# An antibody Fv against an AsnC family transcriptional regulator

The starting design was an antibody Fv seated on a short helix and adjoining loop of an AsnC family transcriptional regulator. All structures and binding effects described here were computed, and none were measured.

Target: MGVSVIAPKEPRRSRPAADETSAAPYAAFDPIDRQILDLLQTDGRIKLSELGRRVRLSPAAVTERVRRLEESGAVTGYGARVSPARLGYGLQAFIRVNPHGGHTLKHPRTLELTARPEVLEVHHVVGQDCWILKVAVTDTVHLEEILEQTSALGRTTTSIVLSTPVEGKPLLPPDRKRP

Starting design: VH: EVQLQESGPSLVKPSQTLSLTCSVTGDSVRPNIWSWIRKFPGNKLEYMGYIAFGDDTSYHPSLKSRISITRDTSKNQHYLQLSSVTTEDTATYYCANYGLVYWGEGTLVTVSA VL: DIVLTQSPATLSVTPGDSVSLSCRASQSVSNDLHWYQQKSHESPRLLIKYATKLLSGIPSRFSGSGSGTDFTLSINSVETEDFGMYFCQQAYTELQTFGGGTKLEIK

Predicted structure:
Amino acid sequence: MGVSVIAPKEPRRSRPAADETSAAPYAAFDPIDRQILDLLQTDGRIKLSELGRRVRLSPAAVTERVRRLEESGAVTGYGARVSPARLGYGLQAFIRVNPHGGHTLKHPRTLELTARPEVLEVHHVVGQDCWILKVAVTDTVHLEEILEQTSALGRTTTSIVLSTPVEGKPLLPPDRKRP
Amino acid sequence: EVQLQESGPSLVKPSQTLSLTCSVTGDSVRPNIWSWIRKFPGNKLEYMGYIAFGDDTSYHPSLKSRISITRDTSKNQHYLQLSSVTTEDTATYYCANYGLVYWGEGTLVTVSA
Amino acid sequence: DIVLTQSPATLSVTPGDSVSLSCRASQSVSNDLHWYQQKSHESPRLLIKYATKLLSGIPSRFSGSGSGTDFTLSINSVETEDFGMYFCQQAYTELQTFGGGTKLEIK
């Protein structure tokens, strides 16, 4: 959990600053790495032979590159994306929570809530409404059940998702000319 | 239905590491937080800790220096390691979900020379 | 640490009797108090959550009451299958704790 700084460094006009005390905040990514990251995020089932062909590397070379991205933590995993509606979840919502004093993300009631399969994401954010939950539910009665449980934790504000025009865009390392 | 089963050695020597596996089977909803509990002779129950989604862990303070809970979701298994055991660690060990609704059958681990 | 004190340690009864088991917390746990049954050679079984909420599949002769520091598990008309250990557990704090248990045994 070290904080990762998005800036590597621009060229310095003087001697480089002292190194970090442990691992670098992020791995340096060359254009091949960026292309691999883009292709993997677009098609996680792409075969290594096809990936190599597209980035113009031998099978051994592309295999090594992908291995490094995985070991460094740049690629954290692979998984299928699903349609909540096709799975029977007719609604999605974001629930913001301003927790009562004494309630933390590790409080047993909070953990019971976050262990529900309907709770897809939990974010600890800055501000008075310190927690944001993303949930998928079958209908408003199902949402009410979750809200009833959540209200024991604090004041809530719920936003029902009407649509998701942008979702799942590939994320690439920042442009090098703007460190 | 969700079923849990502990496995591992029933006898461990003092100063060694106790290692247990919890295997989860069934086709019900998979909870993303898994717990270990132990029951000492004399019927004292102790909540040892849990592993949550993202591999975040929380441990009983008296165990923090010796305990490790990990998991392998591809094998649908969770693991307990307790290092530097003494005879006071003799207990029946259970794995369970966080809400303590689904429990394994328990496995007695005896620590003796 | 929140200490849960269960009393009595042992309760001897005849099937058909109605009984109450006590759990007292060293400080308020609101209604974050749960009850478990454990029979010989079995794993614990959750009976009641949040002091009063009976879990699905648990016989209606079981009920729970109380809040804060004083909690009671009641069994109306004990059946032979009810003998065993009963534990309370608080989940009010991150460090969850269990009571020492009450053994319900046949007289």

Numbering runs sequentially along each chain. Binder residues are marked heavy or light, and all others belong to the target.

The heavy chain covered a largely nonpolar patch: heavy I33 and Y50 lay against target L111, and heavy Y98 spanned P108, L111 and E112. The light chain met the charges, with salt bridges from light D32 to R109 and from light K49 to E112.

## The patch around target L111

The first mutant combined heavy I33->R and light T93->S. The isoleucine had rested on L111 and A115, while the threonine only grazed P108. It ranked far worse than the start and had no reliable pose. A long, charged side chain probably suited the nonpolar patch poorly, though the replacements were not tested separately.

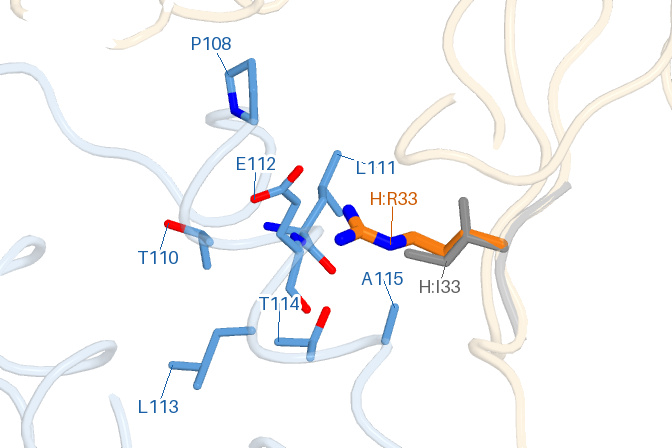
Heavy I33->R overlaid on the earlier pose near L111 and A115, with the old side chain gray, the new one orange and target residues blue. These views use one predicted model apiece and draw its polar contacts as dashes; the text counts only contacts that most of the models share.

Next came heavy Y50->E, at a ring touching L111, and light Y92->R, at a backbone hydrogen bond to H107. Computed binding went down. Both contacts survived, heavy F53 reached A115, and light E94 hydrogen-bonded to T104. These gains may not have offset placing a carboxylate against leucine.

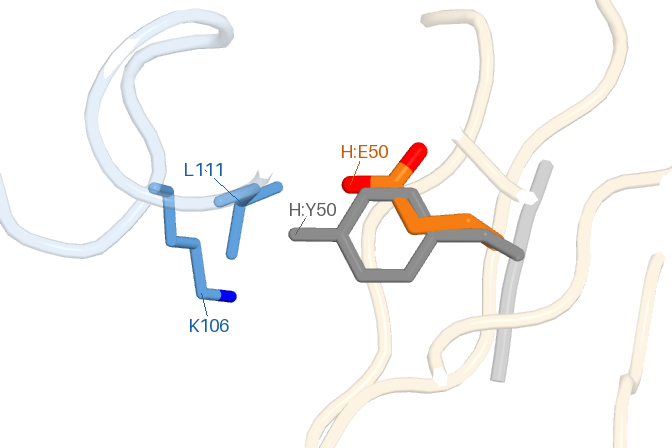
Heavy Y50->E with target K106 and L111.

## Target P108, R109 and E112

Heavy N32->D, at a faint contact with T114 and A115, accompanied light D32->Y and light Y50->L. Light D32 had paired with R109, and light Y50 had lain against R109 while hydrogen-bonding to E112. The mutant scored far below the start and could not be placed with confidence. Removing polar partners from both target charges was a plausible cause.

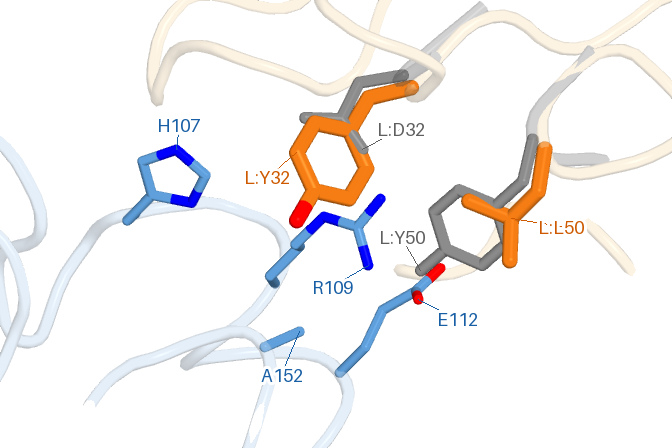
Light D32->Y and light Y50->L overlaid on the earlier pose near H107, R109 and E112.

Heavy Y50->H and heavy Y98->R replaced the rings flanking L111, while light T93->I changed a glancing contact with P108. The set was predicted to destabilize the complex greatly. No dependable pose emerged, perhaps because the more polar heavy-chain residues covered the leucine poorly.

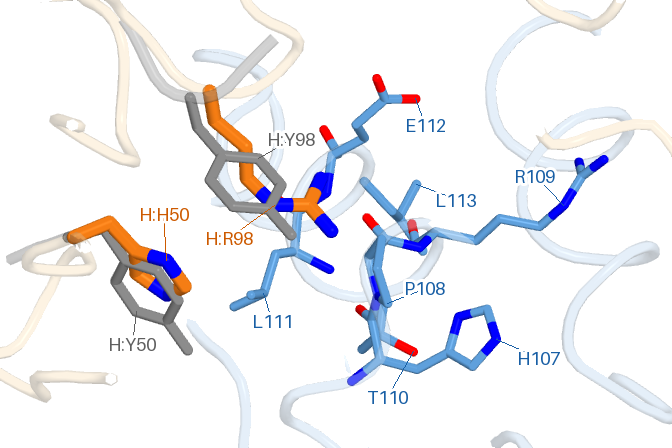
Heavy Y98->R and heavy Y50->H overlaid on the earlier pose beside target H107 through L113.

Another mutant carried heavy V29->I, heavy Y98->L and light K49->R. The valine had touched P117, the tyrosine P108, L111 and E112, and the lysine E112. It ranked far worse, and its placement was uncertain. Losing the aromatic ring, the least conservative change, was the likeliest explanation.

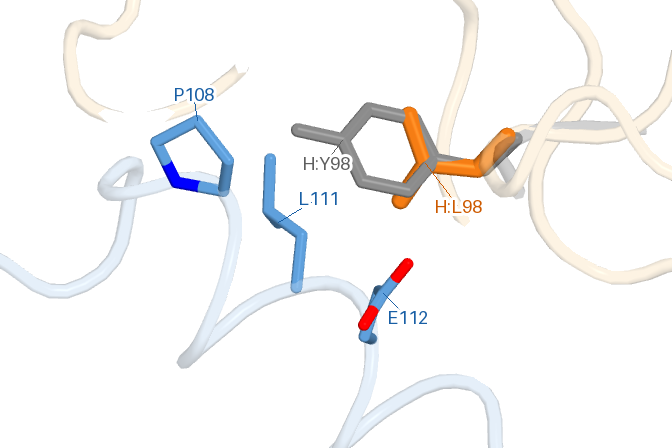
Heavy Y98->L overlaid on the earlier pose with P108, L111 and E112.

Heavy Y98->F removed the hydroxyl from that same ring, and light Y92->E changed the residue bonded to H107. This mutant ranked better and became the best design so far. The phenylalanine kept the tyrosine's contacts, the backbone hydrogen bond to H107 persisted, and heavy R30 settled against P117. The hydroxyl appeared dispensable, and an acid may have suited the basic stretch around K106 and R109, but neither replacement could be credited alone.

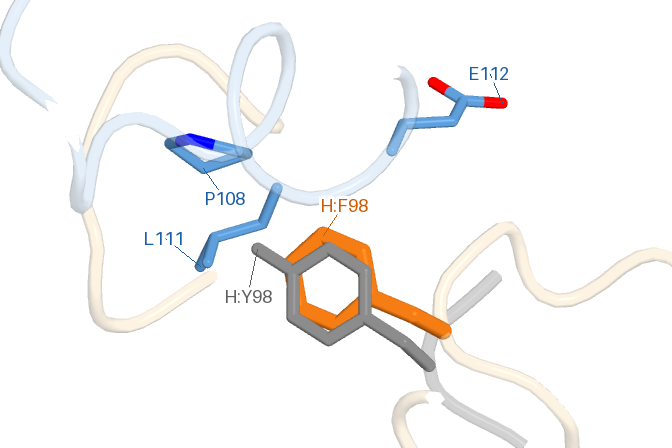
Heavy Y98->F with target P108, L111 and E112.

## CDR-H2 and its surroundings

On that background, heavy F53->Q, heavy G54->R and light Q96->M were combined. The phenylalanine had touched A115, the glycine nothing consistently, and the glutamine P108. Computed binding was about unchanged, and the replacements were not kept. Heavy Q53 hydrogen-bonded to the T114 backbone, light M96 stayed on P108, and heavy R54 found no steady partner. Heavy D56 lost its salt bridge to K106, so gains and losses may have cancelled.

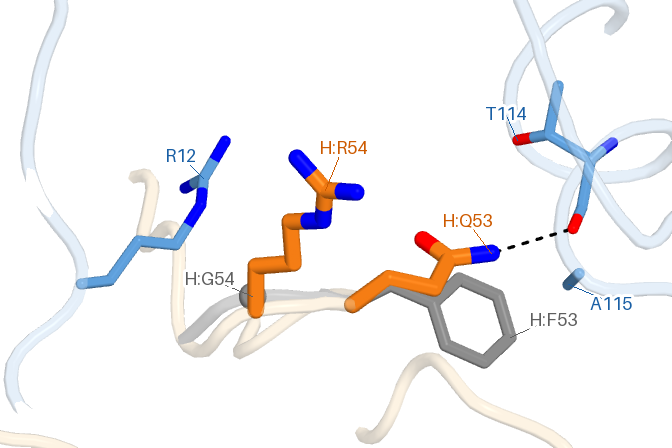
Heavy F53->Q and heavy G54->R near R12, T114 and A115, with the old binder overlaid on the new pose.

Heavy I33->E, heavy D56->N and heavy F98->L altered that K106 salt bridge and the packing on L111 and its neighbours. The mutant scored far below the best design so far and gave no trustworthy pose. The result echoed the earlier mutants that charged heavy position 33 or removed the ring at heavy 98.

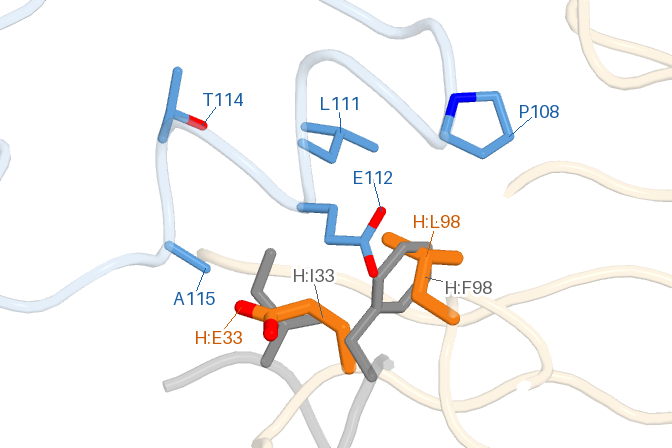
Heavy F98->L and heavy I33->E with target P108, L111, E112 and A115.

Heavy F53->H changed the ring on A115, and light D32->Q neutralized the acid paired with R109. Computed binding fell sharply. Without a credible pose, contacts could not explain why, although glutamine's extra length or histidine's polarity might have contributed.

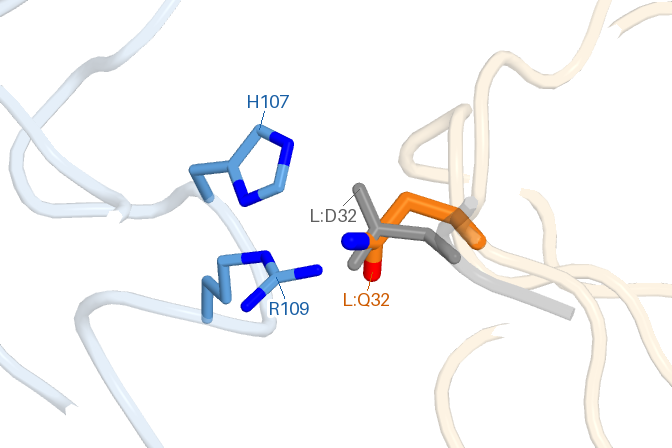
Light D32->Q overlaid on the earlier pose near H107 and R109.

## CDR-L1 and target R109

Heavy F98->Q, light D32->S and light A91->H replaced the ring over L111, the acid at R109 and a methyl group against P108. Together they were predicted to destabilize the complex severely. The pose was unresolved, and the missing phenyl ring was again one suspect among several.

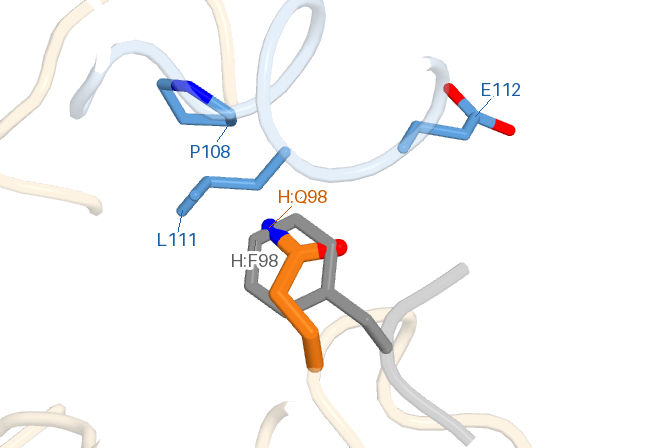
Heavy F98->Q with target P108, L111 and E112.

Light D32->N, again at the R109 salt bridge, came with heavy P31->G and heavy G54->R, at positions lacking steady contacts. The mutant scored above the best design so far and took its place. The pose shifted: light N32 only brushed H107 and R109, heavy G31 grazed A115, and heavy R54 sat near the like-charged R15. Packing was lost between heavy R30 and P117, light A91 and P108, and light E94 and K106. These contacts did not explain the gain, but the light D32 salt bridge was evidently not essential in the model.

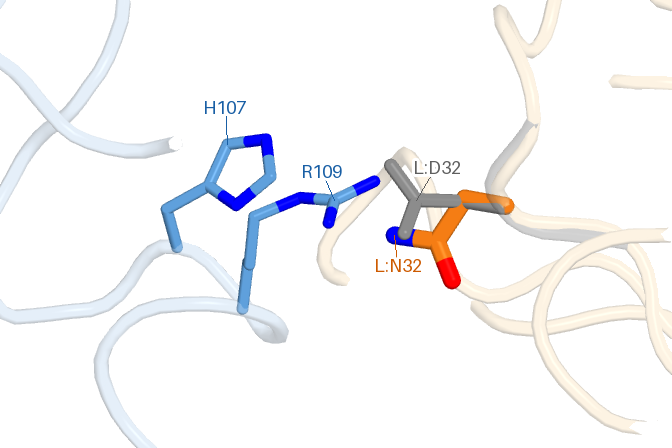
Light D32->N near H107 and R109, with the old binder overlaid on the new pose.

From there, heavy G31->E and light A91->V enlarged residues that had skimmed A115 and P108, respectively, while light N31->L replaced a hydrogen-bond partner of R109. The mutant ranked worse. In a shifted pose, light V91 met P108, but heavy E31 and light L31 had no steady contacts. Light N32 hydrogen-bonded to R109 and light Y50 leaned on E112, while light K53 approached R109. That repulsion and the lost bond at light 31 may have outweighed the gains.

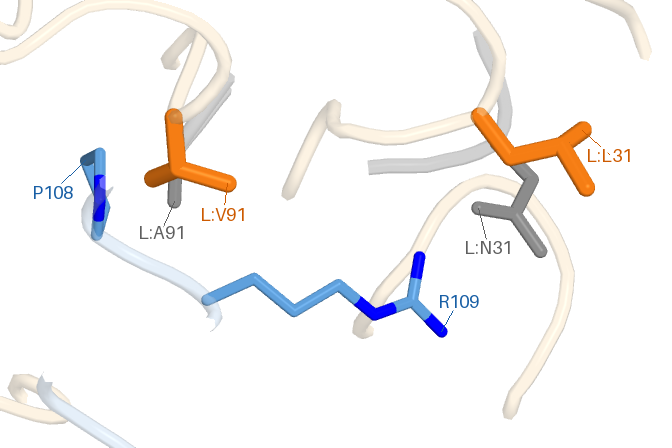
Light A91->V and light N31->L with target P108 and R109.

Heavy R54->Y removed the charge near R15. With it came light N31->S, at the hydrogen bond to R109, and light N32->M, at a slight contact with H107 and R109. Computed binding dropped steeply. The binder moved, bringing heavy Y54 onto E10 and R13, and heavy R30 and R71 to target E10. Light M32 pressed against H107 and R109, while light S31 scarcely reached R109. The added contacts did not compensate, possibly because R109 needed a polar partner in this loop.

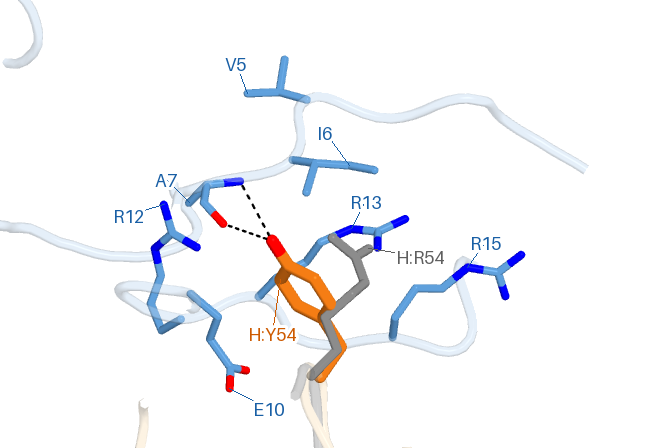
Heavy R54->Y with target E10, R12, R13 and R15.

## The CDR3 loops over target K106 to E112

Heavy G99->A, light N31->D and light E94->Q were made together. The glycine had hardly reached E112, the asparagine had hydrogen-bonded to R109, and the glutamate had skimmed K106 and P108. The set was predicted to stabilize the complex and was carried forward. Light D31 formed a salt bridge with R109, heavy A99 and light Y50 packed against E112, and light Q94 remained peripheral. Charge pairing and a snug methyl group were both plausible contributors.

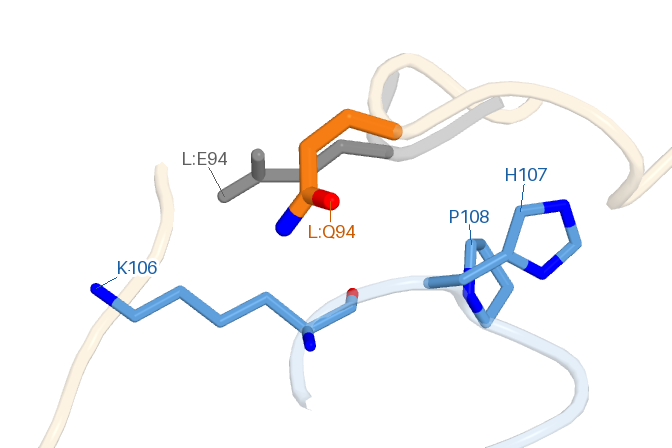
Light E94->Q with target K106, H107 and P108.

Heavy D55->I, at a position without steady contacts, was paired with light A91->Y, where alanine had lightly touched H107 and P108. The mutant ranked far worse. Heavy I55 stayed unengaged, and light Y91 lay against P108 and E112 in a shifted pose. Light N32 bonded to R109 and light Q94 met K106, but heavy D56 lost its K106 salt bridge and light Y50 its packing on E112. The bulky ring probably pushed the binder out of its earlier fit.

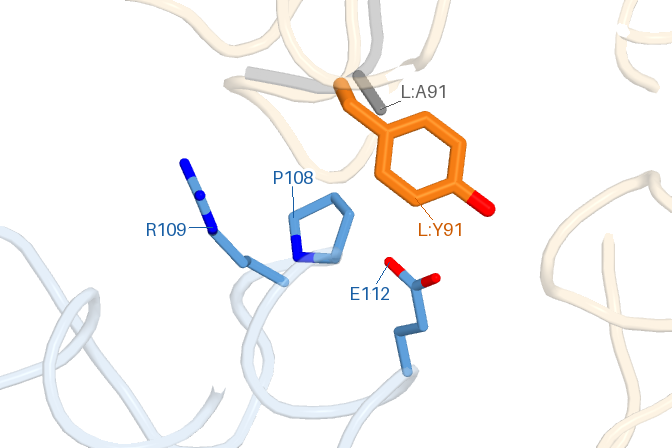
Light A91->Y with target P108, R109 and E112.

## What the target wants from a binder

The best design overall carried heavy P31->G, G54->R, Y98->F and G99->A, with light N31->D, D32->N, Y92->E and E94->Q. It ranked far better than the start, and its interface was predicted with confidence.

Final design: VH: EVQLQESGPSLVKPSQTLSLTCSVTGDSVRGNIWSWIRKFPGNKLEYMGYIAFRDDTSYHPSLKSRISITRDTSKNQHYLQLSSVTTEDTATYYCANFALVYWGEGTLVTVSA VL: DIVLTQSPATLSVTPGDSVSLSCRASQSVSDNLHWYQQKSHESPRLLIKYATKLLSGIPSRFSGSGSGTDFTLSINSVETEDFGMYFCQQAETQLQTFGGGTKLEIK

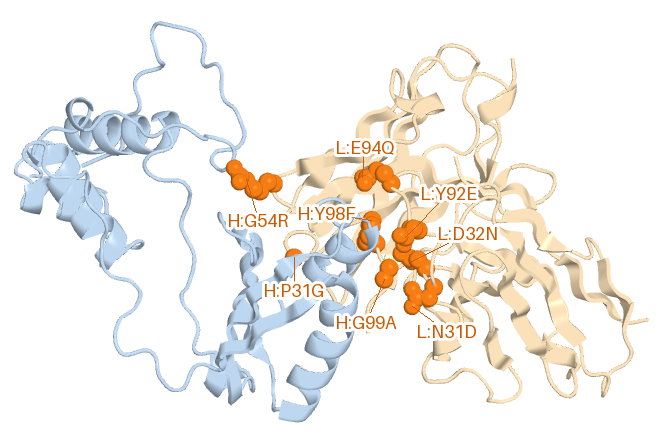
The final complex, with the target pale blue, the binder pale orange and side chains that differ from the start as orange spheres.

The predictions favored nonpolar cover for P108, L111 and A115, supplied by heavy I33 and aromatic rings at heavy 50, 53 and 98. Around that patch they favored complementary charges: heavy D56 for K106, light D31 for R109 and light K49 for E112. Light Y50 and heavy A99 also supported E112, while light 92 kept its backbone bond to H107 with every side chain tried.

Because replacements always came in groups, the cautions remain inferences. The predictions argued against charging heavy 33 or 50, losing the ring at heavy 98, enlarging light A91, or moving beyond aspartate and asparagine at light 32.